Scientist: The target is an HPt domain-containing protein from the Acinetobacter calcoaceticus/baumannii complex, possibly just one domain of it, and the binder is an antibody Fv.

Target sequence: MYKDFIINQIESSIKNMEDALSLDSKFNQQRQLNETMHYAKGLVTGLGLANVIDLNEYKMYIEDISDQHSALLEKIASNVLGKV

Starting Fv: VH: QVQLVQSGAEVKKPGSSVKVSCKASGYSISFRYMHWVRQAPGQGLEWIGWIYHSIDHIEYNEKFKGKATITADESTNTAYMELSSLRSEDTAVYYCARGGMESDSRYWGQGTLVTVSS VL: DIQMTQSPSTLSASVGDRVTITCRSSQSIYSSDGPTTLEWYQQKPGKAPKLLIYKASNLASGVPARFSGSGSGTEFTLTISSLQPDDFATYYCFQWNFYSATFGQGTKVEVK

The predicted pose of the binder on its target:
């Protein structure tokens, strides 16, 4: 379904922020995290402007991206969990 | 839109276990904190733990470590809380609740009554 | 673990009264060691709790403006500026961070 494909792309872009954890330094991890966060925000923003997702969906995905960023940033800073 | 639907009430014997489900719709459970909270009859709210499923980050109230197990299944968008070695004092309504650090709203399941009696 | 202590445990009030509920934490909860949030919930019998305040002072979506939260460090307050009939309920503070969470014991606001 067209809508299901779009949702999968959004969710994949948010999940891909975790790829930062595989890098070998906190600087590179934070840089990758920020780059993938901006990619996800750009995708969600573009879909909202194109009316592919509505304002409530847009707000929801931006909140998802923000929570994912905060969770990953804490994991990078703490060094507690290592590889996931 | 956002909805959390919990499994039905259960009656259990002491020493058994129970697994409560919380099916989410309207959002992905992977990217939001899911809290588990209980309330014994006539008592206050007690936090059991949470899961942030995307990175498998799970925290428990110290009281429930070794007794509660919180899991999630992304493919069914469902969270679970299992409580083992049940005692009569575990009789309570159990809630799942969606939270988020930046969210201005919270959503709660309808609650699941677990009764532990001999 | 951080403990949250509410006062009073029970409060009798009339419609129109200004109501203040206090929650004290055993440790400062707005630290530099990651996000910590203080929330206020309202609960009526047989219902799930409802969020009123998040991050100590921010009004949750759909909550009337007569509710407000303030405080920092170890002392936090929920204020109802002019109590309405719908406000007779039990109120809980709740703190959480990346490592733990705790409810206060609750404050019942009842008809005087």
């Amino acid at each position: 379904m067209y809508k299901d494909f779009i949702i999968n792309q959004i969710e994949s872009s948010i999940k891909n922020m975790e790829d930062a954890l595989s890098l070998d330094s906190k600087f590179n991890q934070q840089r990758q995290l920020n780059e993938t966060m901006h990619y996800a925000k750009g995708l969600v923003t573009g879909l909202g402007l194109a009316n592919v997702i509505d304002l409530n969906e847009y707000k929801m995905y931006i909140e998802d991206i923000s929570d994912q960023h905060s969770a990953l940033l804490e994991k990078i800073a703490s060094n507690v969990l290592g590889k996931v | 839109q956002v909805q959390l639907v919990q499994s039905g009430a259960e009656v259990k014997k002491p020493g058994s276990s129970v697994k409560v489900s919380c099916k989410a719709s309207g959002y992905s459970i992977s990217f939001r904190y899911m809290h588990w909270v209980r309330q014994a009859p006539g008592q206050g709210l007690e936090w059991i733990g949470w899961i942030y499923h995307s990175i498998d980050h799970i925290e428990y109230n110290e009281k429930f470590k070794g007794k509660a197990t919180i899991t999630a299944d992304e493919s069914t968008n469902t969270a679970y809380m299992e409580l083992s070695s049940l005692r009569s004092e575990d009789t309570a309504v159990y809630y799942c609740a969606r939270g988020g650090m930046e969210s201005d709203s919270r959503y709660w399941g309808q609650g699941t009554l677990v009764t532990v009696s001999s | 673990d951080i403990q949250m202590t509410q006062s009073p445990s029970t409060l009798s009030a009339s419609v129109g009264d200004r109501v203040t509920i206090t929650c004290r934490s055993s440790q400062s909860i707005y630290s530099s060691d990651g996000p910590t949030t203080l929330e206020w919930y309202q609960q009526k019998p047989g219902k799930a709790p409802k969020l009123l305040i998040y991050k100590a002072s921010n009004l949750a979506s759909g909550v009337p403006a007569r509710f407000s939260g303030s405080g920092s460090g170890t002392e936090f307050t929920l204020t109802i500026s002019s109590l309405q009939p719908d406000d007779f309920a039990t109120y809980y503070c709740f703190q959480w961070n990346f490592y733990s969470a705790t409810f206060g014991q609750g404050t019942k606001v009842e008809v005087k």

Where does it sit?

Colleague: On a helical surface that includes Glu11 to Leu21 and Lys59 to Lys75, with many acidic side chains. HC and LC mark the antibody's heavy and light chains, each numbered sequentially; residues without a chain label are the target's. All structures and binding changes here are computed predictions, not observations.

Scientist: Before I put LC Tyr99Phe on the order sheet, is it predicted to hurt binding?

Colleague: Yes, predicted binding suffers. LC Tyr99, in CDR-L3, hydrogen-bonds to Glu74. Phenylalanine keeps the ring but lacks the hydroxyl, which probably explains the loss, though the candidate has no reliable pose to confirm it.

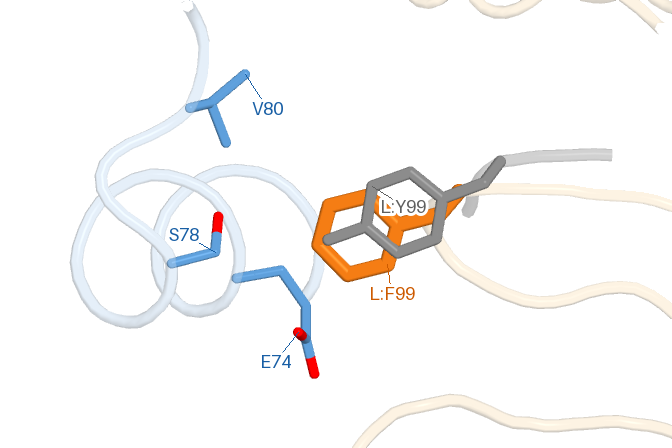
LC Tyr99Phe near Glu74, Ser78 and Val80, with the old side chain gray, the new one orange and target residues blue. Throughout, dashed lines are the polar contacts of just the one model drawn; the text follows the consensus of the predictions, so the two can differ.

Scientist: Do HC Tyr33Lys and LC Tyr99Leu together make the modelled association less stable?

Colleague: Yes, it becomes less stable. HC Tyr33, in CDR-H1, only grazes Ala71, while leucine at LC 99 cannot hydrogen-bond to Glu74. The new contacts are uncertain, and either change could be responsible.

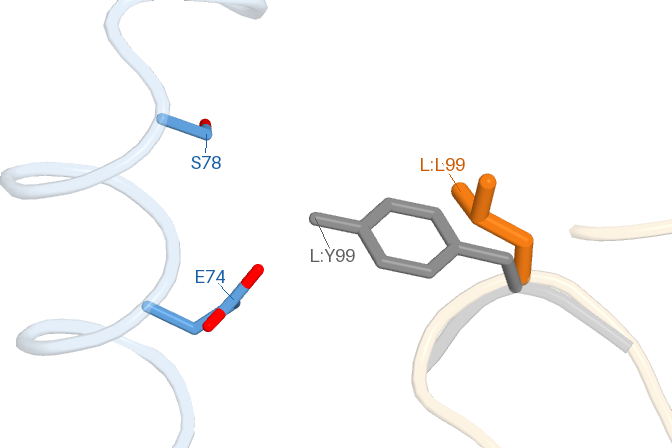
LC Tyr99Leu laid onto the earlier pose, near Glu74 and Ser78.

Scientist: Does HC Ile55Val with LC Phe98Leu improve predicted binding, or is it a liability?

Colleague: It's a predicted liability. HC Ile55, in CDR-H2, rests against Glu18, Ala71 and Leu72, and LC Phe98 against Ser70 and Glu74. Both replacements are smaller and may cover less of those surfaces, but no dependable pose emerges.

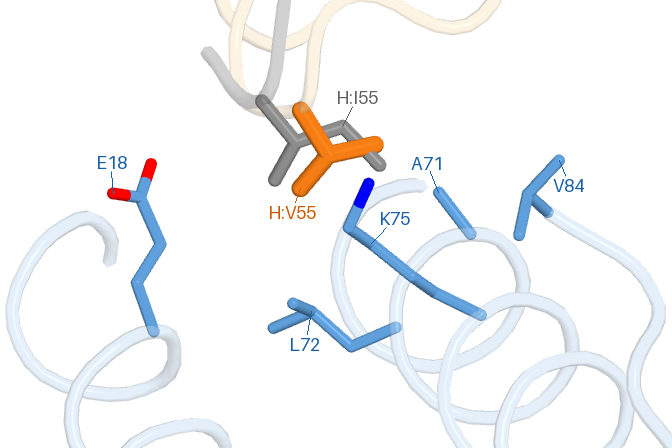
HC Ile55Val among Glu18, Ala71, Leu72 and Lys75.

Scientist: Claim: a candidate with HC Arg32Glu, HC Ser103Lys and LC Asp33Tyr binds about as well as the running best. True or false?

Colleague: False; it's predicted to bind worse, and its placement is unclear. HC Arg32 forms salt bridges with Glu63, Asp64 and Asp67, and hydrogen-bonds to the Met60 backbone. Glutamate there would face like charges, making it my main suspect. Still, the other changes aren't cleared, although HC Ser103 only brushes Glu63 and LC Asp33 hardly meets Glu74.

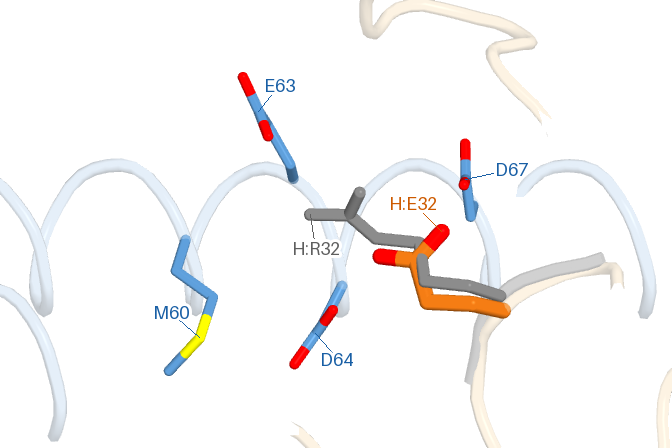
HC Arg32Glu laid onto the earlier pose, near Met60, Glu63, Asp64 and Asp67.

Scientist: Before I order HC Gly26Ala with LC Tyr99Phe, should I expect weaker binding?

Colleague: Yes, that's the prediction. HC Gly26 is at the fringe, just reaching Met60, and the pose with alanine is unresolved. Removing the hydroxyl that meets Glu74 already sets the design back alone, so alanine evidently doesn't rescue it. The starting design remains the running best.

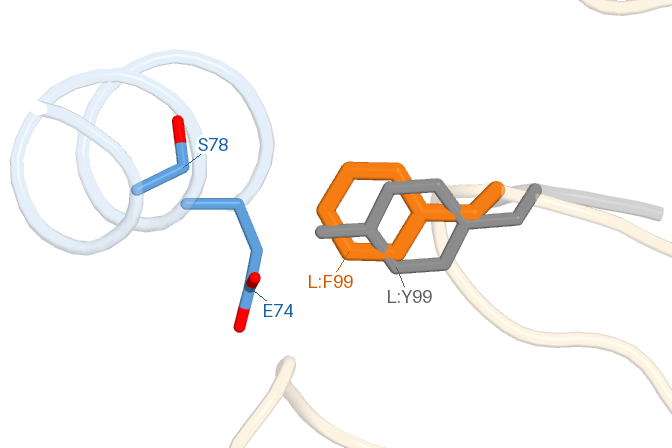
LC Tyr99Phe beside Glu74 and Ser78.

Scientist: Does HC Ser54Tyr make the computed association less stable?

Colleague: Yes, less stable. HC Ser54, in CDR-H2, hydrogen-bonds to Glu18 and Gln68, and through its backbone to Lys15. Tyrosine holds its hydroxyl much farther out, on a bulky ring. I infer that it doesn't fit, though the model can't place this candidate with confidence.

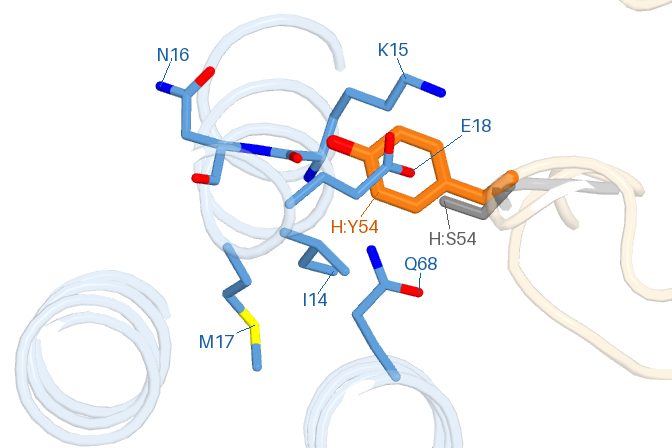
HC Ser54Tyr laid onto the earlier pose, near Lys15, Glu18 and Gln68.

Scientist: Is HC Tyr27Ser an improvement or a liability?

Colleague: It improves predicted binding and becomes the running best. The tyrosine, in CDR-H1, scarcely reaches Met60, whereas serine sits against it. Elsewhere, HC Ser103 packs against Glu63, HC Ser105 hydrogen-bonds to it, and LC Pro35 meets Glu74, while LC Phe98 loses Ser70. Perhaps shedding the ring lets the Fv settle differently.

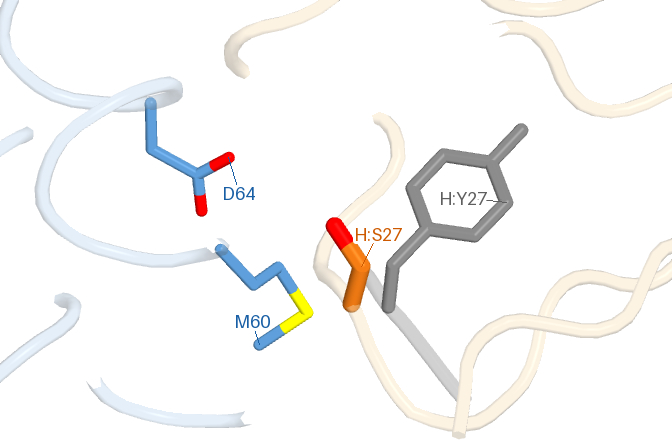
HC Tyr27Ser near Met60 and Asp64.

Scientist: Claim: adding HC Ser27Asp and HC Tyr52Phe leaves binding about equal to the running best. True or false?

Colleague: False; predicted binding is far worse. Aspartate puts a charge where serine meets nonpolar Met60, near an acidic patch. HC Tyr52, in CDR-H2, hydrogen-bonds to Gln68 and leans on Ala71, and phenylalanine lacks its hydroxyl. Both are plausible costs, but there's no trustworthy pose, and I can't separate them.

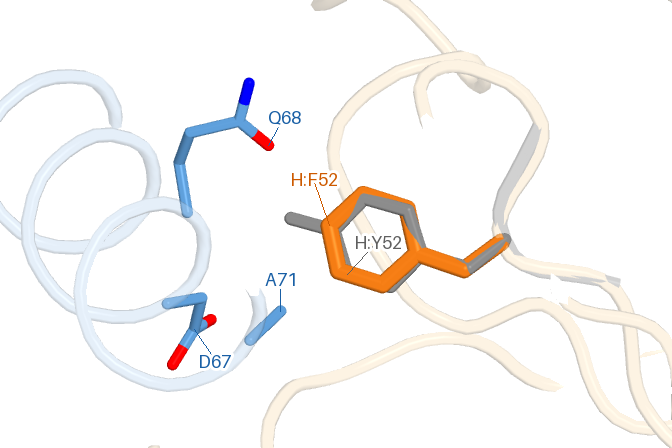
HC Tyr52Phe laid onto the earlier pose, near Asp67, Gln68 and Ala71.

Scientist: Before HC Ser54Arg goes on the order sheet, does it hurt binding?

Colleague: Yes, predicted binding suffers badly, and the pose is uncertain. The serine hydrogen-bonds to Glu18 and Gln68. Arginine could in principle pair with Glu18, but it is long, and Lys15 is nearby. Taken with the tyrosine result, this suggests that the spot suits a small polar side chain.

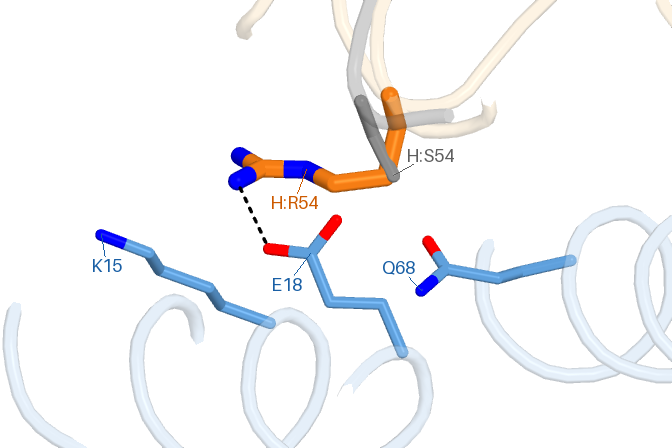
HC Ser54Arg near Lys15, Glu18 and Gln68.

Scientist: Do HC Ser28Gly, HC Arg32Phe and HC Tyr52Gly destabilize the association?

Colleague: Yes, the model makes it less stable, with no settled pose. HC Ser28 only skims Glu11. Phenylalanine cannot keep HC Arg32's salt bridge to Asp64, and glycine has no side chain to replace HC Tyr52 at Gln68 and Ala71. Those losses seem likelier causes, but none is isolated.

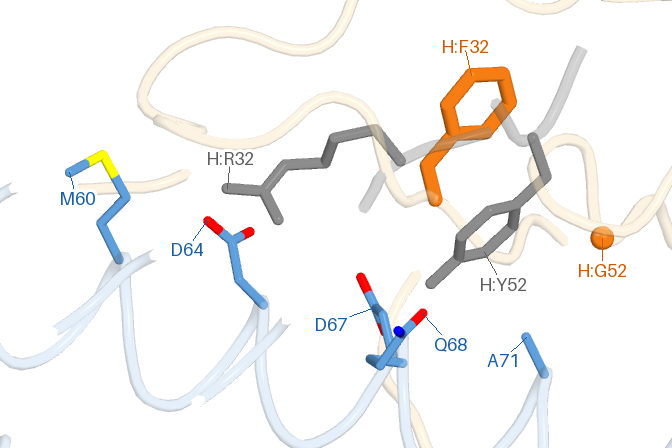
HC Arg32Phe and HC Tyr52Gly near Asp64, Asp67, Gln68 and Ala71.

Scientist: Does HC Arg32Asn with HC Glu102Asn improve binding, or is it a liability?

Colleague: It improves predicted binding, and both changes carry forward. HC Asn32 trades the Asp64 salt bridge for hydrogen bonds to Asp64 and Asp67. In CDR-H3, HC Glu102 lies against Ser66 and Ser70, hydrogen-bonding to Ser70 and, through its backbone, to Asp67. Asparagine keeps those bonds and adds others to Asp67 and the Ser66 backbone. HC Asp104 gains a salt bridge to Lys59, while HC Ser103 and HC Ser105 lose Glu63. Replacing a negative charge with a hydrogen-bond donor beside Asp67 plausibly helps, but the credit belongs to the pair.

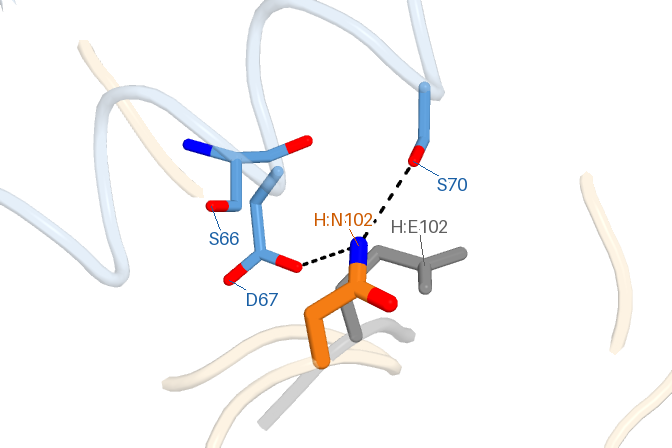
HC Glu102Asn beside Ser66, Asp67 and Ser70.

Scientist: Claim: a candidate with HC Tyr33Phe and HC Tyr52Leu roughly matches the running best. True or false?

Colleague: False; it's predicted to bind far worse, and its contacts can't be read reliably. HC Tyr33 has only a glancing contact with Ala71. HC Tyr52 hydrogen-bonds to Gln68's side chain and backbone and packs against Gln68 and Ala71; leucine offers neither hydroxyl nor ring. Each replacement of HC Tyr52 accompanies a setback, though always with other changes.

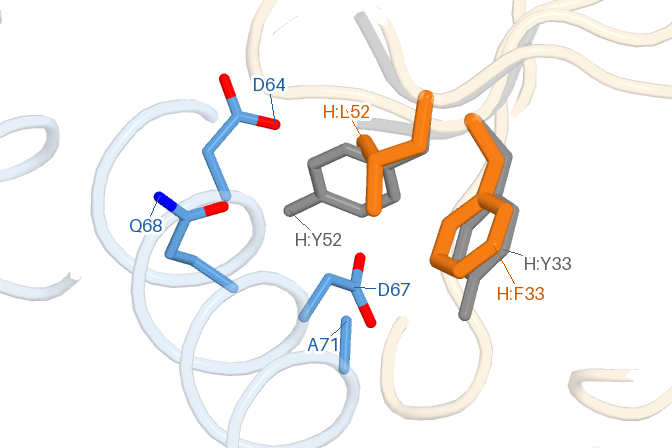
HC Tyr52Leu and HC Tyr33Phe laid onto the earlier pose, near Asp67, Gln68 and Ala71.

Scientist: Before I order HC Ser28Thr, HC Asn32Arg and HC Tyr107Phe together, do they hurt binding?

Colleague: No, they're predicted to help, and this becomes the running best. Threonine, with its extra methyl, packs against Glu11, which serine hardly reaches. Arginine replaces asparagine's hydrogen bonds with salt bridges to Glu63, Asp64 and Asp67, and bonds to the Met60 backbone. Neither residue at HC 107 holds a steady target contact here. HC Phe31 gains Asp64 and Gln68, HC Ser54 regains its backbone bond to Lys15, and HC Ile55 loses Leu72. Arginine suits the acidic patch, but both it and asparagine appear in improved candidates, so I can't single it out.

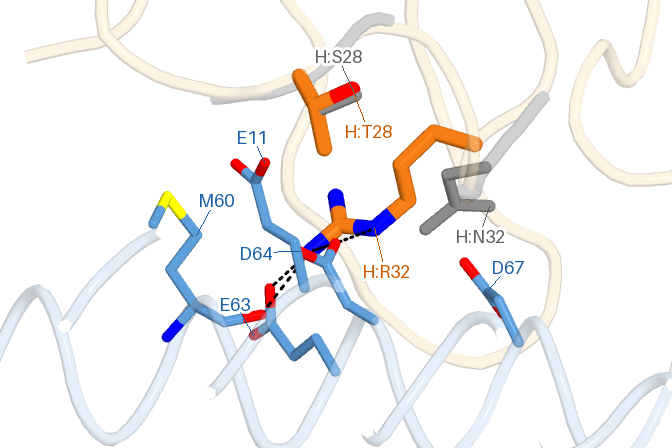
HC Asn32Arg and HC Ser28Thr near Glu11, Met60, Glu63, Asp64 and Asp67.

Scientist: Does LC Phe98Tyr make the association less stable?

Colleague: Yes, computed stability falls. Both rings lie against Ser70 and Glu74, so the contacts don't explain it. The added hydroxyl finds no hydrogen-bond partner on the target and might be costly to shield from water.

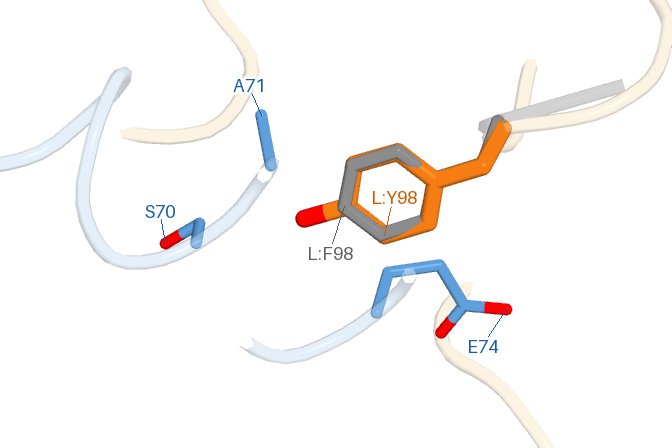
LC Phe98Tyr beside Ser70, Ala71 and Glu74.

Scientist: Is HC Ser103Gly an improvement or a liability?

Colleague: A predicted improvement, and it's kept. The serine is against Glu63 again by this point, and glycine nearly loses that contact. Elsewhere, HC Val2 meets Met60, and Glu11 gains a backbone hydrogen bond from HC Thr28 and a salt bridge with HC Arg32. That arginine gives up its bonds to Met60 and Glu63, and HC Phe31 loses Asp64. Glycine's flexibility in CDR-H3 may permit this rearrangement.

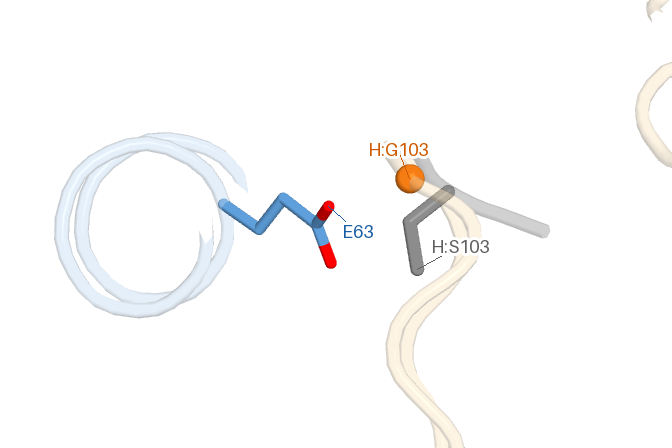
HC Ser103Gly beside Glu63.

Scientist: Which design is best overall?

Colleague: That one. It carries HC Tyr27Ser, Ser28Thr, Glu102Asn, Ser103Gly and Tyr107Phe, with HC Arg32 restored and the LC unchanged. It's predicted to bind far better than the start, with moderate confidence in the interface.

Final Fv: VH: QVQLVQSGAEVKKPGSSVKVSCKASGSTISFRYMHWVRQAPGQGLEWIGWIYHSIDHIEYNEKFKGKATITADESTNTAYMELSSLRSEDTAVYYCARGGMNGDSRFWGQGTLVTVSS VL: DIQMTQSPSTLSASVGDRVTITCRSSQSIYSSDGPTTLEWYQQKPGKAPKLLIYKASNLASGVPARFSGSGSGTEFTLTISSLQPDDFATYYCFQWNFYSATFGQGTKVEVK

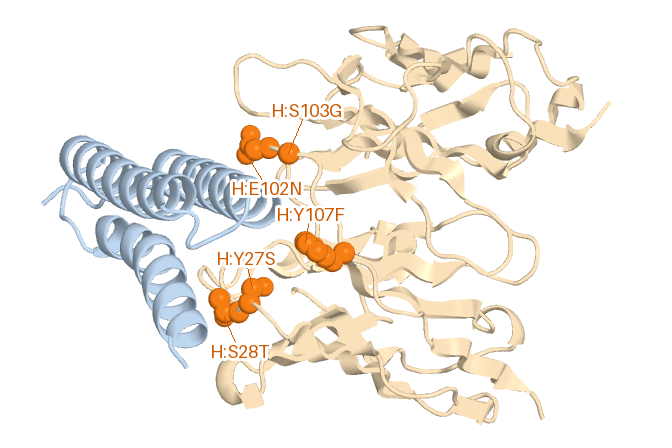
The final complex, with the target pale blue, the binder pale orange and side chains that differ from the start as orange spheres.

Scientist: So what does this target want from a binder?

Colleague: The predictions favor positive or hydrogen-bond-donating groups facing its acidic residues. HC Arg32 pairs with Glu11 and Asp64, HC Arg98 with Asp64, HC Asn102 bonds to Ser66, Asp67 and Ser70, and HC Ser105 to Glu63. HC Asp104 supplies the opposite charge for Lys59.

They favor keeping hydroxyls at HC Ser54 for Glu18, LC Tyr99 for Glu74 and, less directly shown, HC Tyr52 for Gln68. Nonpolar packing comes from HC Phe31 on Glu11, Ile14 and Lys15, HC Ile55 on Ala71, LC Phe98 on Ser70 and Glu74, and HC Val2 and HC Phe107 on Met60. Serine at HC 27 and glycine at HC 103 do better than the larger residues they replace.

They disfavor bulk at HC 54, phenylalanine at LC 99 and tyrosine at LC 98. On weaker evidence from combined changes, they also argue against acidic residues at HC 27 or HC 32, replacing HC Tyr52, and shrinking HC Ile55 and LC Phe98 together.